Minibinder variants against a streptococcal TetR family protein

The target is the TetR family transcriptional regulator C-terminal domain-containing protein from Streptococcus.

Target sequence: MFQIELREQVTDNLEYISGYQLLQELLHYFSINKHFYIQLFKVVNQNDFSSYFQTYCQQLVIKIVKEYHSRPFDSETEYKLFINYHSQAIAGTIKQSLTLSDQDYQKQALLLIQLIKKNIEN

Starting binder sequence: MSRKSKTQILKIKYMLEELSKIRKKVGDDPELIKEAVKKIDFKAIEKKAEKEAEKAVEKLEEAAQ

Modelled complex:
């Protein structure tokens, strides 16, 4: 409950925290609710929930790009591909990580943040 | 933040609220989760997010006057 309330505050104050901090909070939320989300991903209509989760990951990448990406994109097509590619990778990685042990989840979560920094901040 | 971006964030917020209610009611039972998720009205969540995003943008526009 406390973590859900923090998530709600974070979504209301998106412009006041970094995209990486928001990603850290999201990863923490999934870790403390992992058994529920393991079952949820098995049973939901993939078009409805997967679409909402994918859209959130797109907004997260857009936010990180606005905050930290210094080089201009060569075209709107390149920008949209960049956003789509990274958002799918993040969403898929989080879903896959839910089946890991708690120790392996924490290791992968740290590496995921580092990987996103290396790939997006160019 | 644009109205469209605000709507997308609010859609997830309201979805997580509904999922929190389901978790509290049914825990981690996959069949109970499956039945509860069928009752989620995704269109209602989207409409609520759109309405609340519009209200938030209107407040910002009023404050800027």
């Amino acid at each position: 409950m406390f973590q859900i309330e923090l998530r709600e505050q974070v979504t209301d104050n998106l412009e006041y925290i970094s995209g990486y901090q928001l990603l850290q909070e999201l990863l923490h939320y999934f870790s403390i609710n992992k058994h529920f989300y393991i079952q949820l991903f098995k049973v939901v209509n993939q078009n409805d929930f997967s679409s909402y989760f994918q859209t959130y990951c797109q907004q997260l990448v857009i936010k990180i790009v606005k905050e930290y990406h210094s080089r201009p994109f060569d075209s709107e097509t390149e920008y949209k591909l960049f956003i789509n590619y990274h958002s799918q990778a993040i969403a898929g990685t989080i879903k896959q990580s839910l089946t890991l042990s708690d120790q392996d989840y924490q290791k992968q979560a740290l590496l995921l943040i580092q990987l996103i920094k290396k790939n997006i901040e160019n | 933040m644009s109205r469209k971006s605000k709507t997308q964030i609010l859609k997830i917020k309201y979805m997580l609220e509904e999922l929190s209610k389901i978790r509290k009611k049914v825990g981690d039972d996959p069949e109970l989760i499956k039945e509860a998720v069928k009752k989620i009205d995704f269109k209602a969540i989207e409409k609520k997010a759109e309405k609340e995003a519009e209200k938030a943008v209107e407040k910002l526009e009023e404050a800027a006057q």

All judgments of binding come from modelled interfaces, so structures and outcomes alike are computed, not measured.

Variant 1. The binder takes asparagine in place of Asp28, a loop residue that rests against target His35 and hydrogen-bonds to the backbone of target Phe36. The variant ranks about the same, and the starting design is kept. Asparagine preserves both contacts, which suggests that they do not need a negative charge.

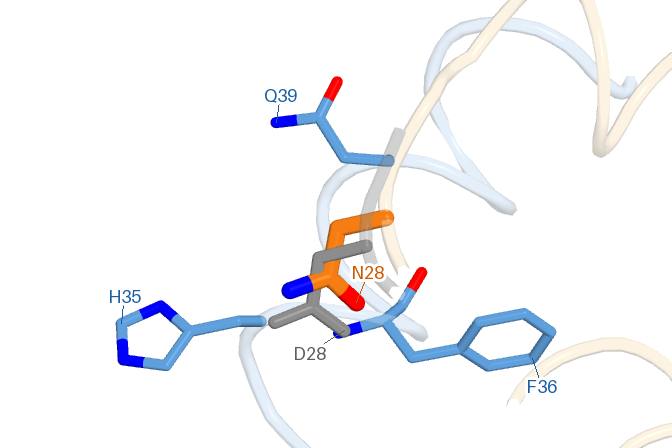
Asparagine in place of Asp28, with the old side chain gray, the new one orange, and target His35, Phe36 and Gln39 blue. Dashes in these pictures mark polar contacts in a single prediction; the text goes by what most predictions agree on, which may be fewer bonds.

Variant 2. Two changes come together: aspartate in place of Ser20, which has no steady target contact from helix 1, and serine in place of Asp28, beside target His35 and Phe36. Computed binding goes up, and both are carried forward. Ser28 keeps the loop's contacts, while Asp20 lies against target Tyr29 and hydrogen-bonds to it. The new bond may outweigh repulsion from nearby target Glu5, although this variant cannot divide the credit between the changes.

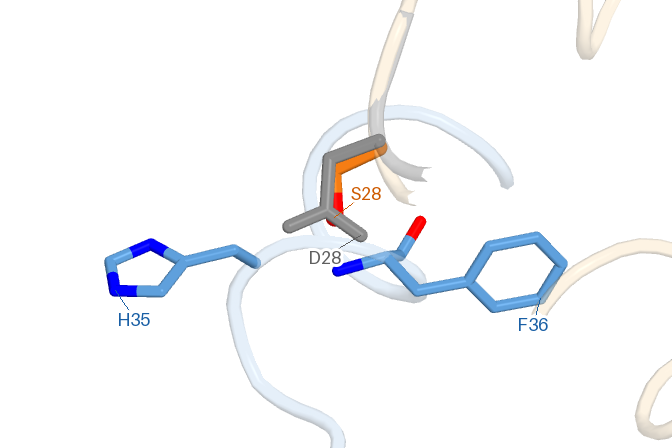
Serine in place of Asp28, beside target His35 and Phe36.

Variant 3. Helix 1 receives tyrosine in place of Leu16, which sits against target Tyr29. This ranks far worse than the best design so far, and leucine stays. Tyr16 meets target Tyr37 and Phe49 instead, while binder Ile12 loses target Tyr52 and binder Met15 loses target Phe49. The larger, stiffer side chain probably disturbs the fit of its neighbors along the helix.

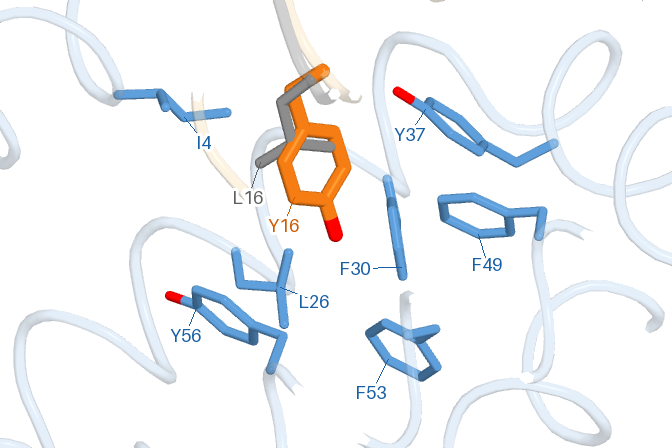
Tyrosine in place of Leu16, among target residues including Leu26, Tyr37 and Phe49.

Variant 4. The changes are serine in place of Ile9, which grazes target Thr11 and Gln59 from helix 1, and lysine in place of Phe42, which contacts target Asp48 and Tyr52 from helix 3. The pair is predicted to be tolerated, with no real gain, and is not kept. Ser9 makes only light contacts, and Lys42 retains target Asp48 but loses Tyr52. Neither hydrophobic side chain seems essential in this design, though opposing effects could cancel.

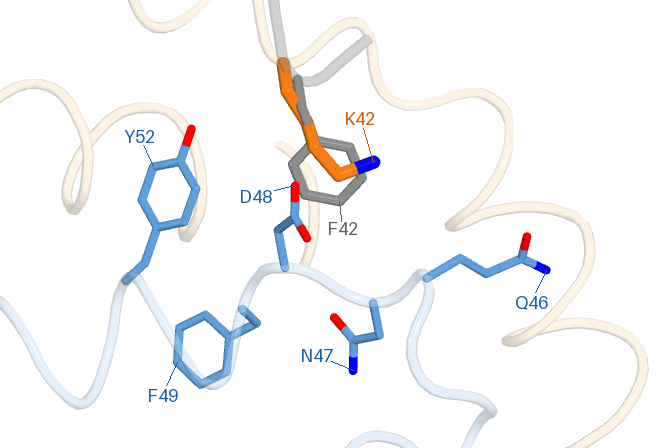
Lysine in place of Phe42, near target Asn47, Asp48, Phe49 and Tyr52.

Variant 5. This variant has proline in place of Ile45, a helix 3 residue that only brushes target Tyr52. It is predicted to bind more weakly and is set aside. Pro45 has no steady contact, the binder shifts, and its Met1, Gln8 and Lys11 lose contacts while others form. Proline lacks the backbone hydrogen that a helix uses for bonding, so a distorted helix is a likelier cause than the loss of a marginal contact.

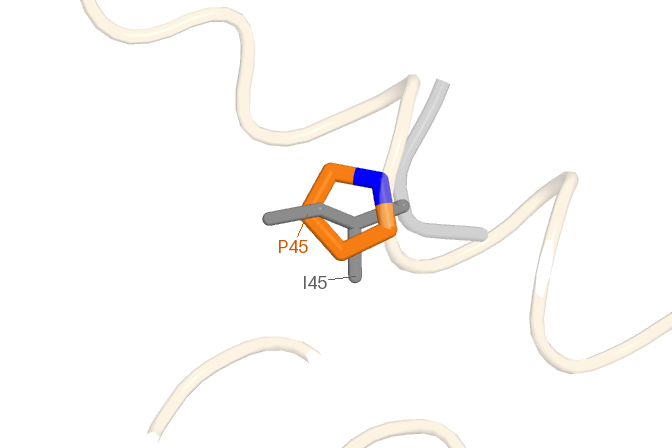
Proline in place of Ile45, with the old binder laid onto the new pose and no target residue near enough to draw.

Variant 6. Valine goes in place of Asp20, the hydrogen-bond partner of target Tyr29. Computed binding drops sharply, so aspartate remains. Val20 only skims target Gln3, Arg7 and Tyr29, and its side chain cannot hydrogen-bond. The polar link to Tyr29 appears to be worth more than relief from the like charge of target Glu5, and valine's modest helix propensity may add to the cost.

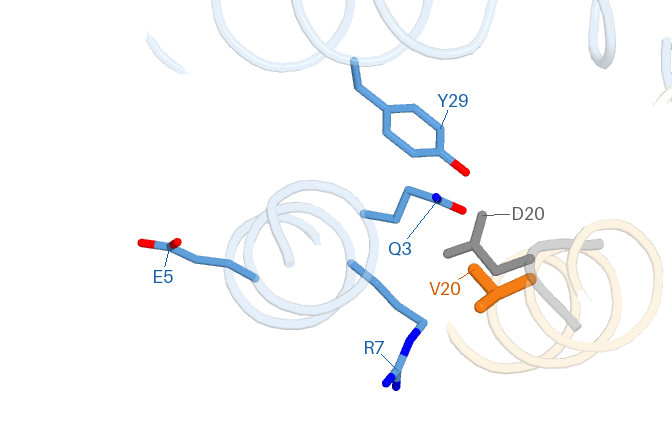
Valine in place of Asp20, with target Gln3, Glu5, Arg7 and Tyr29.

Variant 7. The change is alanine in place of Leu16, whose side chain leans on target Tyr29. It is predicted to be highly damaging and is dropped. Ala16 scarcely reaches that tyrosine, the pose moves, and binder Ile12 and Met15 part from target Tyr52 and Phe49, respectively. Since tyrosine also fares badly, the position seems to need a medium-sized hydrophobic side chain that fills the space without crowding it.

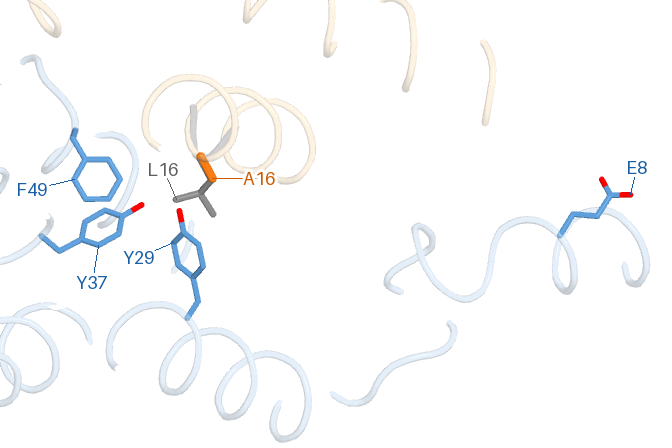
Alanine in place of Leu16, with target Glu8, Tyr29, Tyr37 and Phe49.

Variant 8. Helix 1 takes arginine in place of Lys11, which lies against target Tyr52, and alanine in place of Asp20, which bonds to target Tyr29. The variant ranks worse, and neither change is kept. Arg11 preserves the charge and contact of lysine, whereas Ala20 leaves target Tyr29 for Gln3. The missing hydrogen bond is a plausible cause, in line with variant 6, but arginine may share the blame.

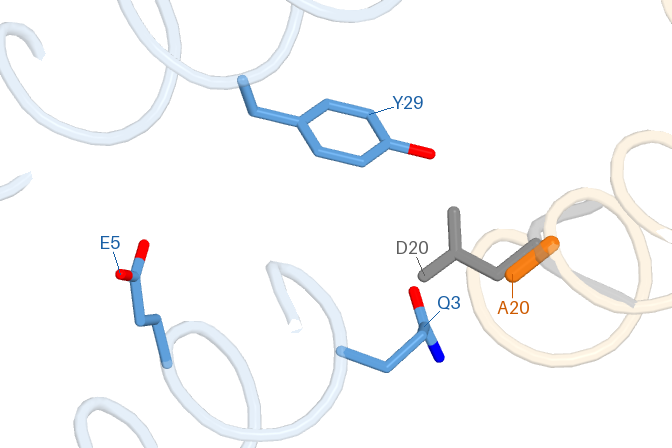
Alanine in place of Asp20, near target Gln3, Glu5 and Tyr29.

Variant 9. In helix 2, valine goes in place of Ile33, which nestles against target Phe36 and Leu40. The change is predicted to weaken binding, and isoleucine stays. Val33 touches target Phe36 and Gln39 but no longer Leu40, which binder Val37 picks up. Being a carbon smaller, valine probably covers this hydrophobic patch less completely.

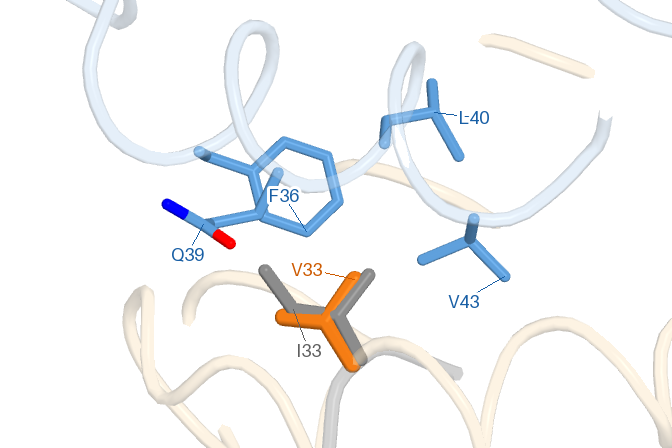
Valine in place of Ile33, facing target Phe36, Gln39, Leu40 and Val43.

Variant 10. The binder has phenylalanine in place of Ile12, a helix 1 residue touching target Tyr52 and Tyr56. It is predicted to bind more tightly and becomes the best design so far. Phe12 keeps both tyrosines and also reaches target Leu26 and Phe53, while binder Glu17 gains contact with target Arg7. The nonpolar ring likely fills an aromatic pocket that isoleucine only partly occupies.

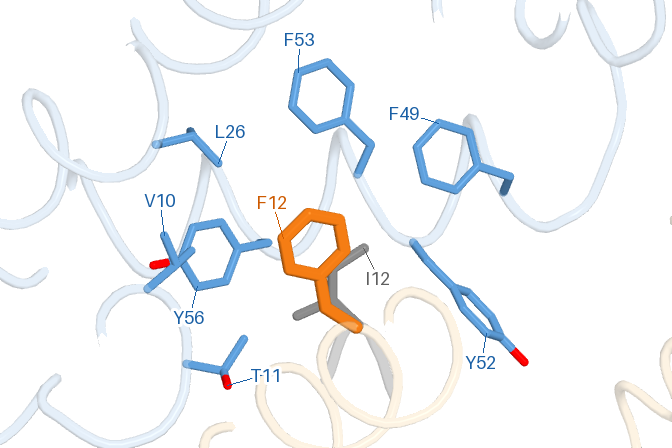
Phenylalanine in place of Ile12, among target residues including Leu26, Tyr52, Phe53 and Tyr56.

Variant 11. Alanine goes in place of Lys24, which makes glancing contact with target Gln3 from helix 1. Computed binding is essentially unchanged, and the design keeps lysine. Ala24 has no lasting contact with the target, so this peripheral side chain and its charge appear to contribute little.

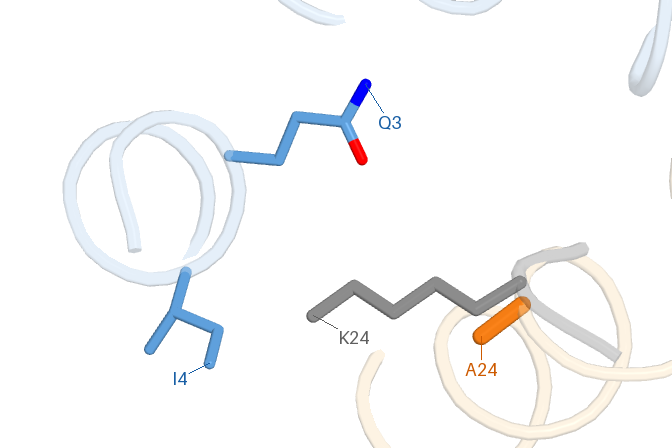
Alanine in place of Lys24, near target Gln3 and Ile4.

Variant 12. This variant combines isoleucine in place of Leu19 with tryptophan in place of Val37. Leu19, in helix 1, sits among target Phe36, Tyr37, Leu40 and Phe49, and Val37, in helix 2, lightly touches target Leu40, Val44 and Asn47. The pair ranks worse and is discarded. Ile19 keeps the same partners, while Trp37 spreads over target Leu40, Val43, Asn47, Asp48 and Phe49 and hydrogen-bonds to the Asn47 backbone. Binder Met15 and Phe42 lose target Phe49 and Asp48, respectively. Tryptophan may displace useful packing, or isoleucine's branching may fit less well.

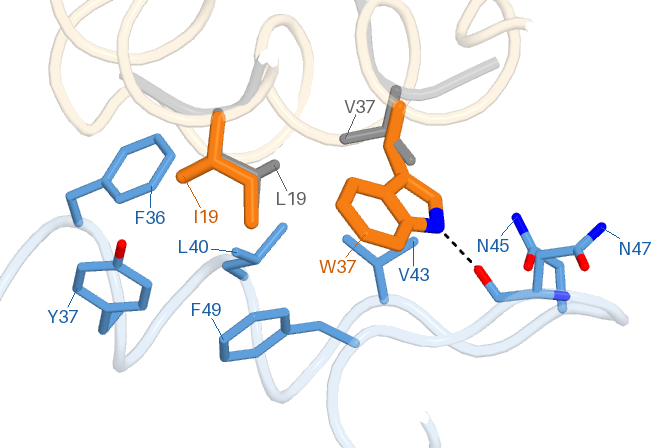
Isoleucine in place of Leu19 and tryptophan in place of Val37, with target residues including Phe36, Leu40, Asn47 and Phe49.

Variant 13. With Phe12 now in the binder, tyrosine again goes in place of Leu16, which here touches target Arg7 and Tyr29. Computed binding goes down, and leucine is retained. Tyr16 contacts target Tyr29 and forms a backbone hydrogen bond with it, but salt bridges disappear between binder Lys13 and target Asp12 and between binder Asp20 and target Arg7. As before, the ring seems to be accommodated at its neighbors' expense.

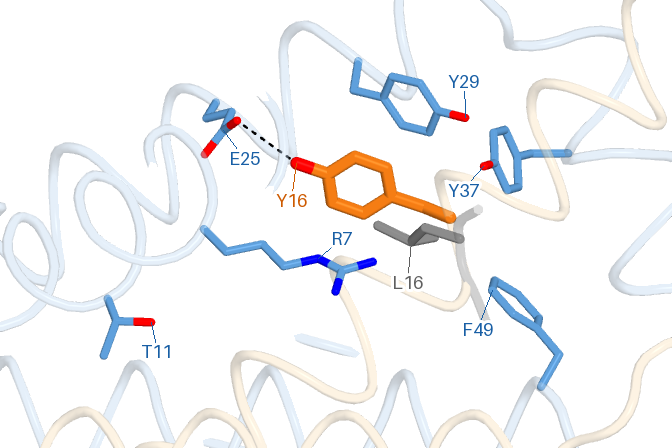
Tyrosine in place of Leu16, with target residues including Arg7, Glu25 and Tyr29.

Variant 14. Helix 3 receives methionine in place of Glu52, which has no steady contact with the target. The change is predicted to be advantageous and is carried forward. Met52 makes no steady contact either, but the pose shifts: binder Met1 gains target Glu15 and Lys63, and binder Lys6 gains target Leu14, while binder Gln8, Lys11 and Phe12 give up contacts. No direct contact explains the gain, which may come from altered packing within the binder.

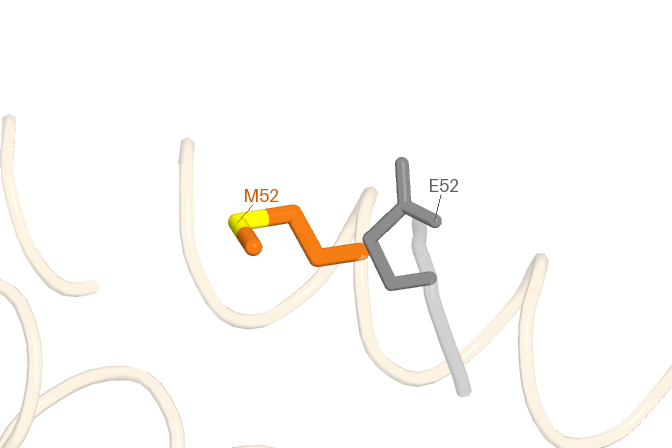
Methionine in place of Glu52, with the old binder laid onto the new pose and no target residue near enough to draw.

Variant 15. Helix 1 carries tyrosine in place of Phe12, which lies among target Phe49, Tyr52, Phe53 and Tyr56, and alanine in place of Val26, which grazes target Phe36. The variant ranks far worse than the best design so far, and both changes are dropped. In a shifted pose, Tyr12 trades target Phe49 for Leu26, Ala26 has no steady contact, and binder Leu16 loses target Tyr37 and Phe49. Burying a hydroxyl in a nonpolar pocket could be costly, though the loss of valine may also matter.

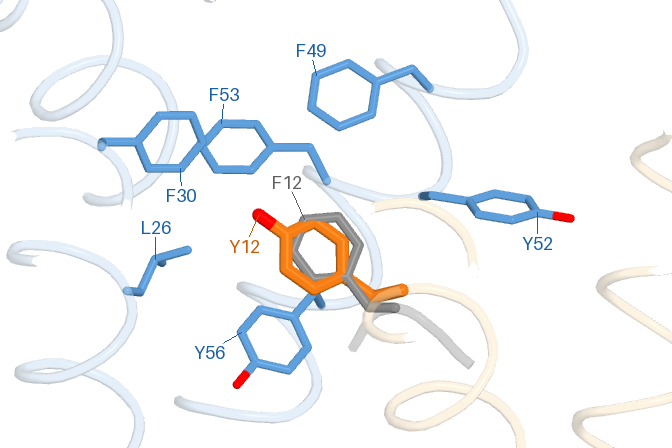
Tyrosine in place of Phe12, among target Leu26, Phe30, Phe49, Tyr52, Phe53 and Tyr56.

Variant 16. Tryptophan in place of Ile9, which contacts target Leu22, Tyr56 and Gln59, accompanies tyrosine in place of Phe12 at the aromatic pocket. Together they are predicted to weaken binding, and neither is kept. Trp9 adds target Leu14, Leu60 and Lys63, but Tyr12 leaves target Phe49 and Phe53 for Thr55 and Gln59, and binder Ser5 loses its hydrogen bond to target Gln59. Tyrosine again may suit the pocket poorly, but its effect cannot be separated from tryptophan's bulk.

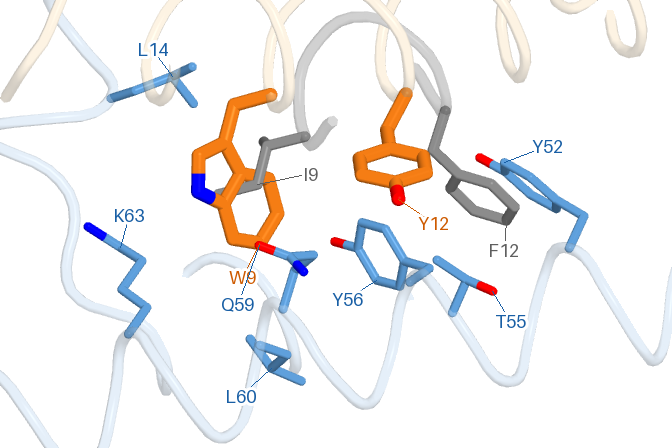
Tryptophan in place of Ile9 and tyrosine in place of Phe12, with target residues including Leu14, Tyr52, Tyr56 and Gln59.

Variant 17. The change is proline in place of Arg23, a helix 1 residue that hydrogen-bonds to target Asn33 and lies along target Phe36. The variant is predicted to bind much more weakly, so arginine stays. Pro23 holds neither partner, the binder moves, and its Ile9, Leu16 and Leu19 lose some of their packing. Lost arginine contacts and distortion of the main binding helix probably both contribute.

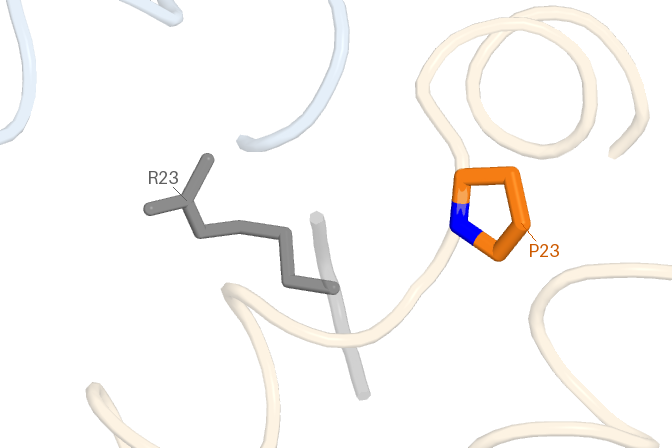
Proline in place of Arg23, with the old binder laid onto the new pose and no target residue near enough to draw.

Variant 18. Aspartate goes in place of Glu46, which rests on target Tyr52 from helix 3. The ranking hardly moves, and glutamate is kept. Asp46 has the same charge and still reaches that tyrosine, suggesting that the extra length matters little here.

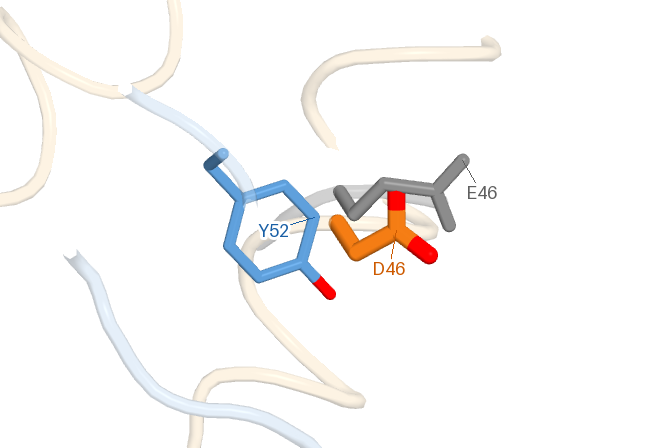
Aspartate in place of Glu46, beside target Tyr52.

The best design overall is variant 14, which differs from the start by Phe12, Asp20, Ser28 and Met52. It ranks far better than the starting design, and its interface is predicted with confidence.

Final binder sequence: MSRKSKTQILKFKYMLEELDKIRKKVGSDPELIKEAVKKIDFKAIEKKAEKMAEKAVEKLEEAAQ

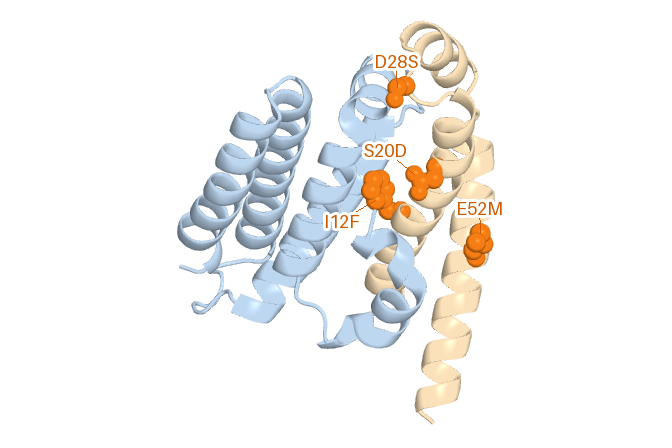
The whole final complex, with the target pale blue, the binder pale orange, and side chains that differ from the start as orange spheres.

The predictions favor a binder whose first helix lays well-fitted hydrophobic side chains along the target's aromatic surface. Phenylalanine is preferred at position 12, against target Phe49, Tyr52, Phe53 and Tyr56, and leucine at position 16, against target Tyr29, Tyr37 and Phe49. Binder Leu19 continues this face, and in helix 2 isoleucine does better than valine at position 33, beside target Phe36. Alongside this packing, the models favor hydrogen bonds from binder Asp20 to target Tyr29 and from binder Arg23 to target Asn33. Methionine is favored over glutamate at binder position 52, apparently indirectly, while positions 24, 28 and 46 accept the changes tried.

The predictions argue against proline in the helices, alanine or tyrosine at position 16, and small nonpolar residues at position 20. Tyrosine at position 12 and tryptophan at position 9 or 37 are also suspect, although they appear only in paired changes. Those tryptophan variants rank worse even though the new rings touch more of the target, so added bulk seems useful only where it fills a pocket and leaves neighboring contacts intact.